Scientist: The surface in question is a patch of the toxin CcdB, from Rhodobacterales, where strands meet loops and charged side chains sit beside greasy ones. CcdB toxins are best known for poisoning DNA gyrase. The binder is an antibody Fv, a heavy and a light variable domain. Here are the two sequences.

Target, CcdB: MVRQFDVYQLRSRAYVLVLRNDLLEEFPLIPVASLEPLDTPYAAIRGLQPEIELGDLRLRLAPHVLATALPSELDTHIGNVPEHRDAIVRAFDVLLAGV

Starting design, VH then VL: VH: EVQLQQSGAELVKPGASVKLSCTASGFEIILFRLHWVKQRPEQGLEWIGRIAPADGKTKYDPKFQGKATITADTSSNTAYLQLSSLTSEDTAVYYCARLSPGPYWGQGTTLTVSS VL: DIVLTQSQKFMSTSVGDRVSVTCKASQNIGNNLAWYQQKPGQSPKALIYSASNRASGVPDRFTGSGSGTDFTLTISNVQSEDLAEYFCQQYYSDLITFGGGTKLEIK

The predicted pose of the binder on its target:
């Protein structure tokens, strides 16, 4: 079962973060955001691109790099990062509302 | 396939230093933290410390402060453990590991400190 | 420092038995606990992560349970190849610690 804030690695080797709220599981299309290597150039806007840690894995959220995935496209489940909820939500607040 | 390949066994004299290596395949170390763990004969596992190669930051168990130095070279996908001022208490098997997600452990490097 | 205590240092059992290895943490660590198997002369191998999730390729007879401070690894239908040392590891803290280990002998 795909859950909010799951981290998957796609066949392309890219990492994605599942955004769909768990209460919306009847919607089979799954919104995801890109998780990028820390050495990827990024905009140094406060709160926009927080670091996301899953155990030893360290990545940076790119909330402006969005896609919709079918469950079959989410290849390898890496883990879940509910402890980063506040940072993730804030990143999307910054993206969408500028605050 | 994720693998951690460690350097071969070492026999060294007291007072010397040694540098052990751990080369990753199947993942880029810049994305992860890597850990070093000590296991002495008939004793448990002791966490030495870890490195985050992306920024070079390290953290050590206080017992290994001043004894151990962990470094990494992202271009060769390799982490290192340097141990200084060796004594017989440093005789052990040393593992490198990616503890989560995983875990994945290297095969271990036997270090023997003997006169 | 988070201390992990495995009160049973040695256990002896027979093929087909059910055995439980315990691990107690000195503070609440939630589900941030892994179980490892280490056979003589080998590196540690993961059995359980997140307290109850079996690692890939681990037989169903290995089960993890507990949360907070009290954790259990249960081996049902013990097999002769289960001769090993079993230890817990916490990753709640940046200072990783391990339990002292429990050696399982098979009669």
């Amino acid at each position: 079962m795909v859950r909010q804030f799951d981290v998957y690695q796609l066949r392309s080797r890219a990492y994605v973060l599942v955004l769909r709220n768990d209460l919306l599981e009847e919607f089979p299309l799954i919104p995801v955001a890109s998780l990028e290597p820390l050495d990827t150039p990024y905009a140094a806007i406060r709160g926009l691109q927080p670091e996301i840690e899953l155990g030893d894995l360290r990545l940076r959220l790119a909330p402006h790099v969005l896609a919709t995935a079918l469950p079959s496209e989410l290849d390898t489940h890496i883990g879940n990062v509910p402890e980063h909820r506040d940072a993730i939500v804030r990143a999307f607040d910054v993206l969408l509302a500028g605050v | 396939e994720v693998q951690l390949q460690q350097s071969g066994a070492e026999l060294v004299k007291p007072g010397a230093s040694v540098k052990l290596s751990c080369t990753a395949s199947g993942f880029e170390i810049i994305l992860f933290r890597l850990h070093w763990v000590k296991q002495r004969p008939e004793q448990g596992l002791e966490w030495i410390g870890r490195i985050a190669p992306a920024d070079g930051k390290t953290k050590y168990d206080p017992k290994f402060q001043g004894k151990a130095t962990i470094t990494a070279d992202t271009s060769s996908n390799t982490a290192y453990l340097q141990l200084s001022s060796l004594t017989s208490e440093d005789t052990a098997v040393y593992y490198c590991a990616r503890l989560s997600p995983g875990p994945y452990w290297g095969q271990g490097t036997t270090l023997t400190v003997s006169s | 420092d988070i201390v992990l205590t495995q009160s049973q240092k040695f256990m002896s059992t027979s093929v087909g038995d059910r055995v439980s290895v315990t691990c107690k943490a000195s503070q609440n660590i939630g589900n941030n606990l892994a179980w490892y198997q280490q056979k003589p002369g080998q590196s540690p191998k993961a059995l359980i992560y997140s307290a109850s999730n079996r690692a890939s390729g681990v037989p169903d007879r290995f089960t993890g349970s507990g949360s907070g401070t009290d954790f259990t690894l249960t081996i049902s239908n013990v097999q002769s190849e289960d001769l090993a040392e079993y230890f817990c590891q916490q990753y709640y803290s940046d200072l990783i610690t391990f339990g002292g280990g429990t050696k399982l002998e098979i009669k």

Which residues meet in this starting design?

Colleague: Everything here, structures and outcomes alike, is computed; no assay stands behind it. Numbering simply runs along each chain, so it isn't a standard antibody scheme.

The contacts come from the heavy chain. In CDR-H1, H:Arg33 forms a salt bridge with target Glu53, and its side chain hydrogen-bonds to the backbone of target Gly55. H:His35 hydrogen-bonds to target Asp56, H:Phe32 lies over target Asp56 and Leu57, and H:Leu31 rests on target Pro37. In CDR-H2, H:Asp55 pairs with target Arg58. In CDR-H3, the backbones of H:Leu99 and H:Ser100 hydrogen-bond to target Asp56, while H:Pro101 nestles against target Leu54 and Ile78. This design is the first baseline.

Scientist: Trial 1 is H:S100W, in CDR-H3. What happens when that small polar residue becomes a large aromatic one?

Colleague: Computed binding goes down, so the baseline stays. Yet H:Trp100 keeps both backbone hydrogen bonds to target Asp56 and adds contact with target Leu54 and Gly55. The contacts alone don't explain the loss.

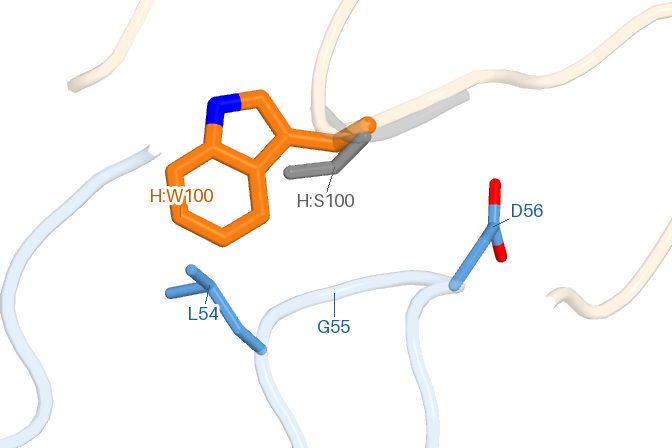
Close-up of H:S100W, with the old side chain in gray, the new one in orange, and target Leu54, Gly55 and Asp56 in blue. In every panel, a dashed line is a polar contact in that particular model; a bond that most other predictions lack is treated as absent in the text.

Scientist: Trial 2 pairs two substitutions, H:F32D/H:A52S. H:Phe32 covers target Asp56 and Leu57, and H:Ala52 sits against target Arg58. How does the pair do?

Colleague: It is computed to be strongly unfavorable, and the baseline is unchanged. The model no longer settles on a reliable binding arrangement, so there are no new contacts to read. A likely contributor is H:Asp32: it puts a negative charge near target Asp56 and gives up the greasy ring beside target Leu57. The two changes came together, though, so the blame can't be divided.

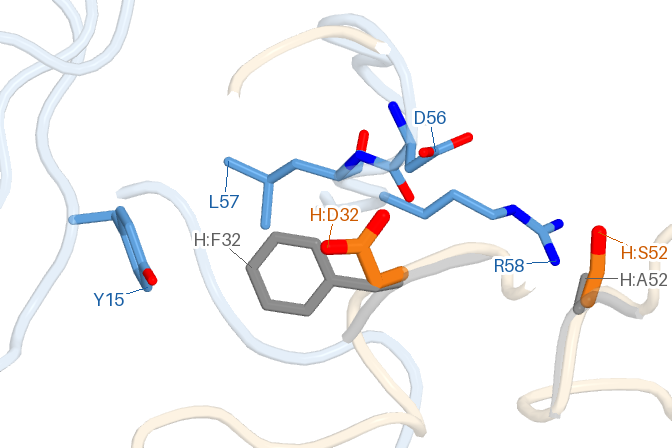
H:F32D and H:A52S laid onto the earlier design's pose, with target Tyr15, Asp56, Leu57 and Arg58.

Scientist: Trial 3 is H:S100W/L:D94T. The second substitution is in CDR-L3, where L:Asp94 has no lasting contact with the toxin. What does the model say?

Colleague: The predicted effect is strongly negative, and the baseline holds. Again no dependable arrangement emerges. H:S100W alone gave a smaller loss, which hints that L:D94T adds to the damage, but L:Asp94 had no contact to lose, so the interface doesn't show how.

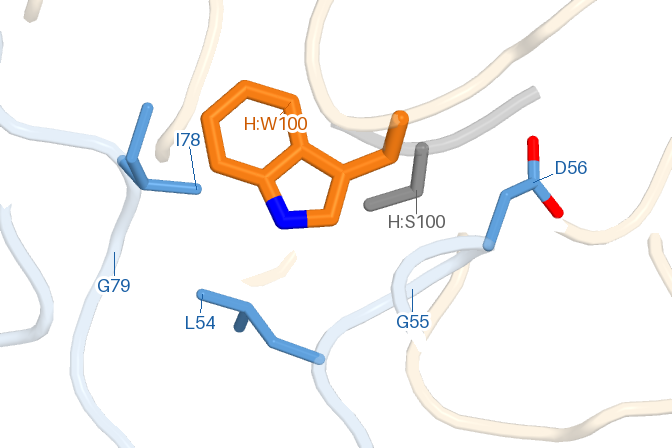
Close-up of H:S100W in the trial 3 design, with target Leu54, Gly55, Asp56, Ile78 and Gly79.

Scientist: Trial 4 is H:L31T, in CDR-H1. H:Leu31 leans on target Pro37, and its backbone hydrogen-bonds with that of target Arg58. Does threonine change the picture?

Colleague: Yes: this design is more likely to bind, by the model, and it becomes the baseline. The backbone hydrogen bond survives, while the side chain's contact moves from target Pro37 to target Leu57 and Leu59. Threonine is smaller than leucine but still has a methyl group to offer those leucines, which may be why it suits the spot.

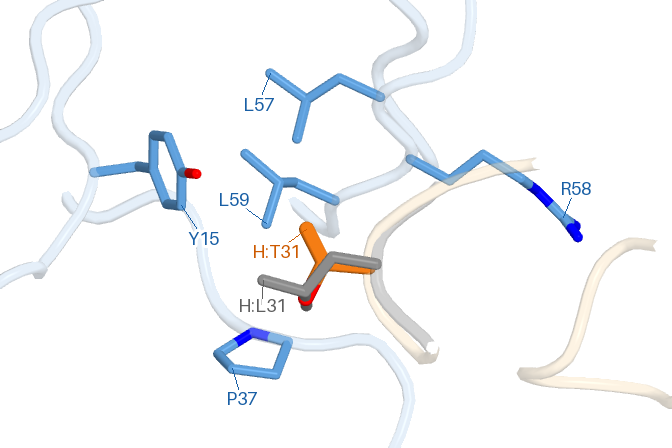
Close-up of H:L31T, with target Tyr15, Pro37, Leu57, Arg58 and Leu59.

Scientist: Trial 5 is H:A52G/H:P103S. In the current baseline H:Ala52 only grazes target Arg58, and H:Pro103, in CDR-H3, has no lasting contact. What comes of it?

Colleague: The predicted effect is positive, and the pair joins the baseline. The contacts are no help in saying why: H:Gly52 still only grazes target Arg58, and H:Ser103 remains out of contact. Neither substitution can be credited separately.

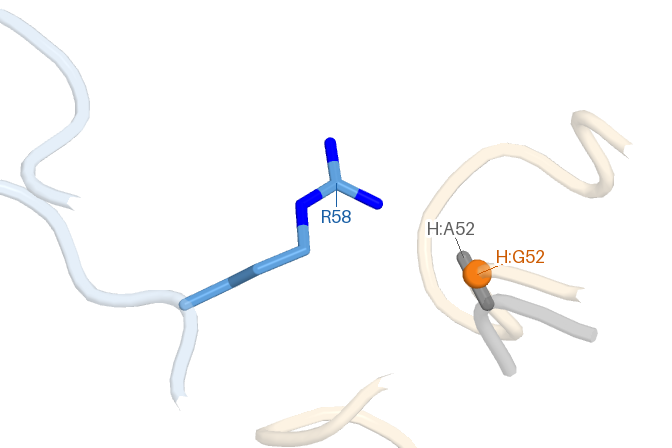
Close-up of H:A52G, with target Arg58.

Scientist: Trial 6 is H:F27Y/H:F32W, both in CDR-H1. H:Phe27 has no steady partner, while H:Phe32 lies over target Asp56 and Leu57. Where does binding go?

Colleague: Computed binding goes up, and both substitutions are carried forward. H:Trp32 keeps the old contacts, adds target Tyr15 to them, and hydrogen-bonds to that tyrosine. H:Tyr27 makes only a marginal contact with target Arg13, and H:Pro101 now reaches target Leu54. A larger aromatic ring that can also hydrogen-bond plausibly helps at 32, but the trial doesn't separate it from H:F27Y.

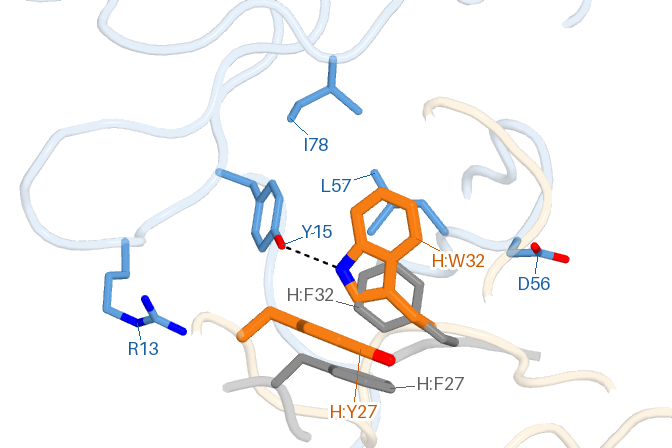
Close-up of H:F32W and H:F27Y, with target Arg13, Tyr15, Asp56, Leu57 and Ile78.

Scientist: Trial 7 is H:W32Y, on that new baseline. Is tyrosine any different from tryptophan there?

Colleague: Hardly: computed binding stays about level, and the baseline keeps H:Trp32. H:Tyr32 retains the hydrogen bond to target Tyr15 and the contact with target Asp56 and Leu57, losing only the packing against target Tyr15. Both side chains are aromatic and can hydrogen-bond, which probably explains the near tie.

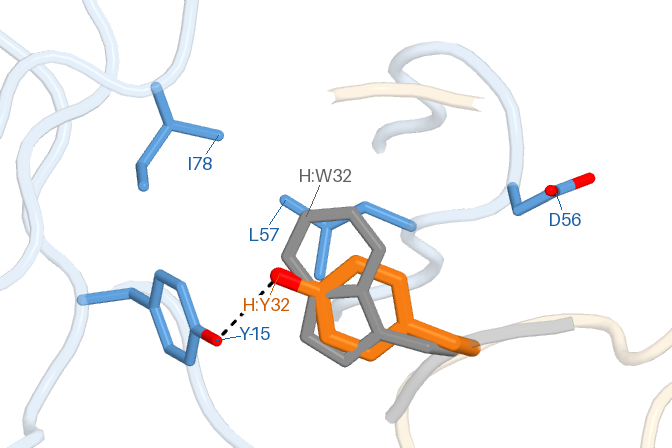
Close-up of H:W32Y, with target Tyr15, Asp56, Leu57 and Ile78.

Scientist: Trial 8 is H:G26Q/H:R33F. The backbone of H:Gly26 hydrogen-bonds to target Arg13, and H:Arg33 holds target Glu53 and Gly55. How does the double change score?

Colleague: It is less likely to bind, by the model, so the baseline stands. H:Phe33 still touches target Glu53, Asp56 and Arg58 and keeps its backbone pairing with target Asp56, but the salt bridge and the side-chain hydrogen bond are gone. The H:Gly26 hydrogen bond disappears too, as do H:Trp32's contacts with target Tyr15. An uncharged ring can't replace arginine's pairing with an acid, a probable part of the loss, though H:G26Q may share in it.

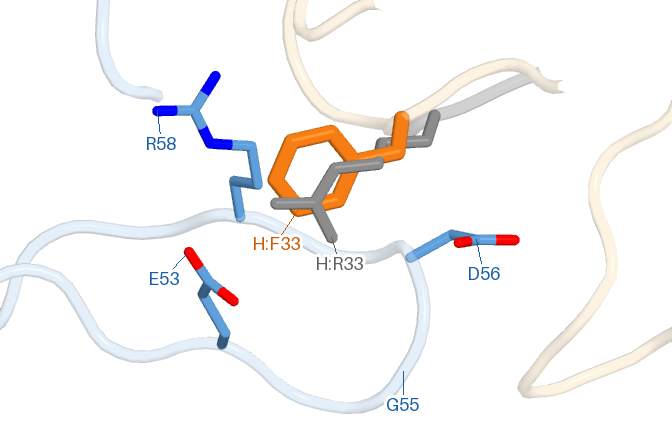
Close-up of H:R33F, with target Glu53, Gly55, Asp56 and Arg58.

Scientist: Trial 9 is H:H35K/H:L99Y. Both residues hydrogen-bond to target Asp56, H:His35 through its side chain and H:Leu99 through its backbone. What follows?

Colleague: A large predicted loss, and no change of baseline. The model finds no trustworthy arrangement for this design. Lysine's positive charge ought to tolerate an acidic neighbor, so simple charge doesn't account for the result, and the pair leaves the cause open.

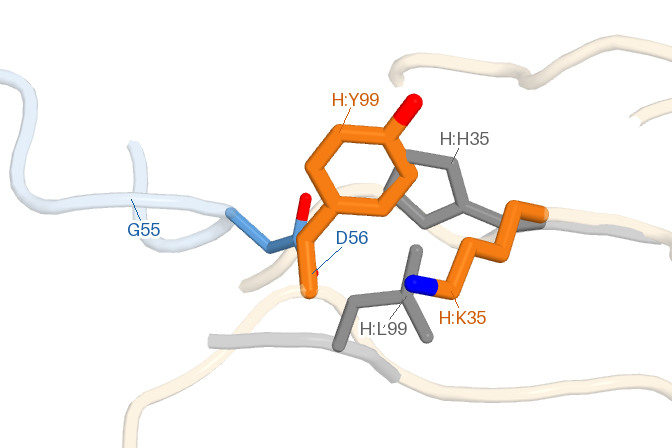
H:L99Y and H:H35K laid onto the earlier design's pose, with target Gly55 and Asp56.

Scientist: Trial 10 is H:W32Y/H:S100W, which brings back two substitutions already seen separately. What do they do together?

Colleague: Computed binding is essentially unchanged, and the baseline remains. H:Tyr32 keeps its hydrogen bond to target Tyr15. H:Trp100 again touches target Leu54 and Gly55 while holding both backbone hydrogen bonds to target Asp56, and H:Pro101 gains contact with target Leu57. So tryptophan at 100, unfavorable in the starting design, looks tolerable in this context. The extra contacts may offset its cost.

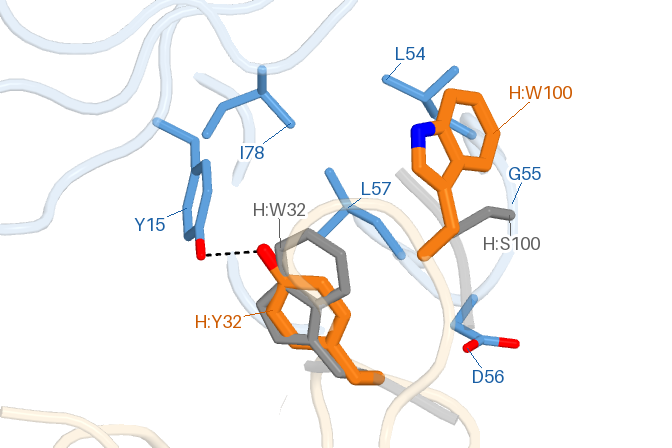
Close-up of H:W32Y and H:S100W, with target Tyr15, Leu54, Gly55, Asp56, Leu57 and Ile78.

Scientist: Trial 11 is H:D55N/H:P101N. H:Asp55 forms the salt bridge with target Arg58, and H:Pro101 sits against target Leu54 and Ile78. What is the verdict?

Colleague: Computed binding goes down sharply, and the baseline is kept. H:Asn55 merely brushes target Arg58, as expected once the negative charge is gone. H:Asn101 swaps its greasy contacts for a side-chain hydrogen bond to the backbone of target Ile78. Nearby, H:Ser100 loses its backbone-to-backbone pairing with target Asp56, though its side chain gains hydrogen bonds there. The trial can't say which substitution costs more.

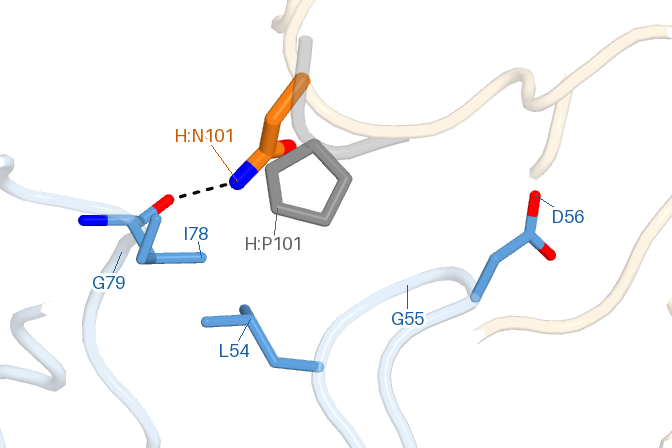
Close-up of H:P101N, with target Leu54, Gly55, Asp56, Ile78 and Gly79.

Scientist: Trial 12 is H:Y27Q/H:S100N. H:Tyr27 sits at the edge, near target Arg13, and H:Ser100 works through its backbone. Does the model notice?

Colleague: It does: the predicted effect is negative, and the baseline stays put. Yet H:Gln27 still skims target Arg13, H:Asn100 keeps both backbone hydrogen bonds, and H:His35 even gains contact with target Asp56. The contacts don't explain this one.

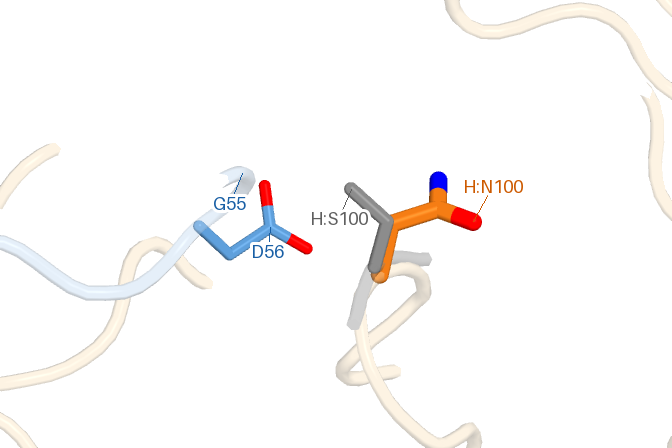
Close-up of H:S100N, with target Gly55 and Asp56.

Scientist: Trial 13 is H:T31P/H:L99R. H:Thr31 touches target Leu57 and Leu59, and H:Leu99 contributes a backbone hydrogen bond to target Asp56. Where does this land?

Colleague: Level with the baseline, by the model, so nothing is carried forward. H:Pro31 keeps its leucine contacts and backbone hydrogen bond and adds target Tyr15. H:Arg99 keeps the backbone hydrogen bond as well. Against that, H:Ile30 loses target Asp39 and H:Trp32 loses its packing on target Tyr15. Gains and losses may roughly cancel.

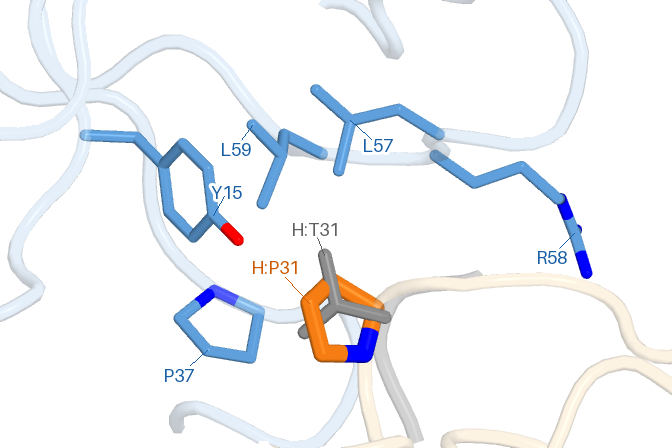
Close-up of H:T31P, with target Tyr15, Pro37, Leu57, Arg58 and Leu59.

Scientist: Trial 14 is H:P101Q on its own. How does glutamine do in the proline's place?

Colleague: It is computed to be unfavorable, and the baseline survives. H:Gln101 gains a side-chain hydrogen bond to the backbone of target Ile78 but gives up contact with target Leu54 and Ile78. The backbone hydrogen bonds from H:Leu99 and H:Ser100 to target Asp56 vanish as well. One new polar contact probably doesn't repay all that.

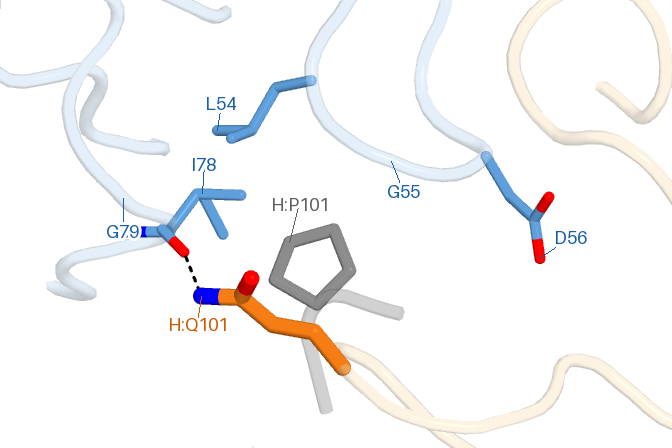
Close-up of H:P101Q, with target Leu54, Gly55, Asp56, Ile78 and Gly79.

Scientist: Trial 15 is H:R33P/H:L99A. It touches the arginine that pairs with target Glu53 and, again, H:Leu99. What is predicted?

Colleague: A heavy loss, with the baseline untouched. No reliable arrangement comes out. Proline has neither the charge to pair with target Glu53 nor a side chain able to hydrogen-bond to target Gly55, a plausible reason, but H:L99A was changed alongside it.

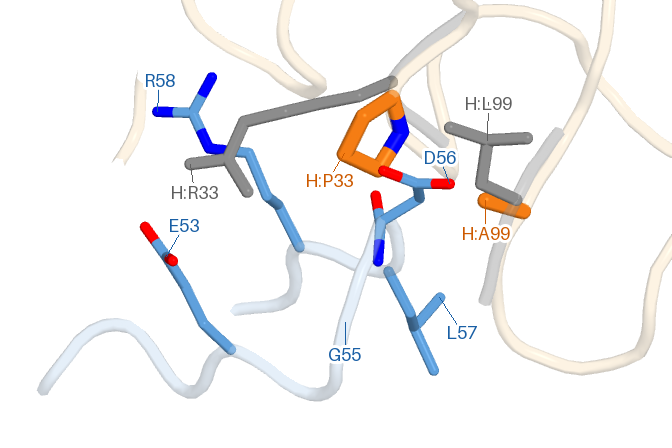
H:R33P and H:L99A laid onto the earlier design's pose, with target Glu53, Gly55, Asp56, Leu57 and Arg58.

Scientist: Trial 16 is H:R33K/H:R98G. Lysine keeps the positive charge at 33, and H:Arg98 only skirts target Asp56. Is the charge enough?

Colleague: Not in this pair: it is much less likely to bind, by the model, and the baseline stands. Once more the predicted arrangement can't be trusted. Lysine lacks arginine's broad, multiply hydrogen-bonding end group, which may matter here, but the loss of H:Arg98 could also contribute.

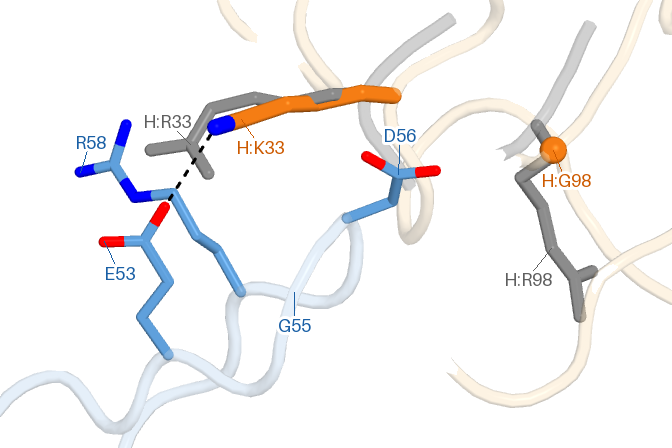
Close-up of H:R33K and H:R98G, with target Glu53, Gly55, Asp56 and Arg58.

Scientist: Which design stands at the end, and how does it compare with the start?

Colleague: The trial 6 design is the overall best, and it is predicted to bind far better than the start. It carries H:F27Y, H:L31T, H:F32W, H:A52G and H:P103S.

Final design, VH then VL: VH: EVQLQQSGAELVKPGASVKLSCTASGYEIITWRLHWVKQRPEQGLEWIGRIGPADGKTKYDPKFQGKATITADTSSNTAYLQLSSLTSEDTAVYYCARLSPGSYWGQGTTLTVSS VL: DIVLTQSQKFMSTSVGDRVSVTCKASQNIGNNLAWYQQKPGQSPKALIYSASNRASGVPDRFTGSGSGTDFTLTISNVQSEDLAEYFCQQYYSDLITFGGGTKLEIK

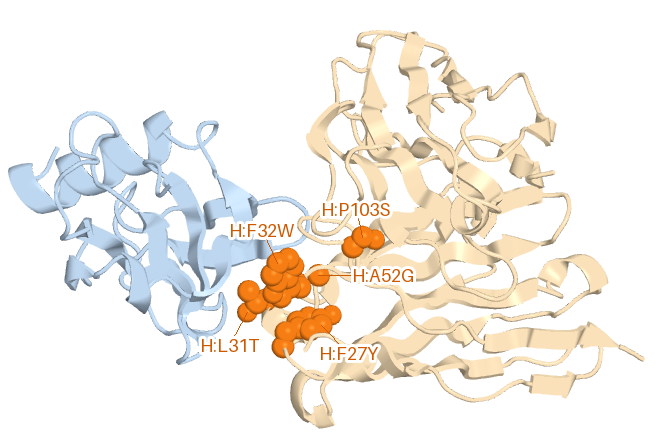
The whole final complex, target pale blue and binder pale orange, with the side chains that differ from the start as orange spheres.

Scientist: So what does this target want from a binder?

Colleague: The predictions favor a heavy chain that answers each part of the patch in kind.

For the charges, they favor arginine at H:33, facing target Glu53 and Gly55. Phenylalanine, proline and lysine all came out worse there, though always with a partner substitution. Aspartate at H:55 suits target Arg58; asparagine was tried only alongside H:P101N, so that lesson is less certain. Histidine at H:35 hydrogen-bonds to target Asp56, and its one replacement, also paired, fared badly.

For the greasy parts, they favor a large aromatic at H:32 that can also hydrogen-bond to target Tyr15. Tryptophan and tyrosine are nearly equal, and aspartate is best avoided. At H:31, threonine beats leucine beside target Leu57 and Leu59, and proline seems tolerated. Proline at H:101 fits target Leu54 and Ile78; glutamine alone loses ground, so polar replacements look risky.

H:99 and H:100 meet target Asp56 through their backbones. Side chains still matter: serine is the safest choice at 100, where tryptophan's effect depends on context, and at 99 arginine seems tolerated while tyrosine and alanine appear only in failing pairs.

Last, contacts aren't the whole story. H:A52G/H:P103S helps and H:Y27Q/H:S100N hurts with little visible change at the interface, so a quiet position isn't necessarily a free one.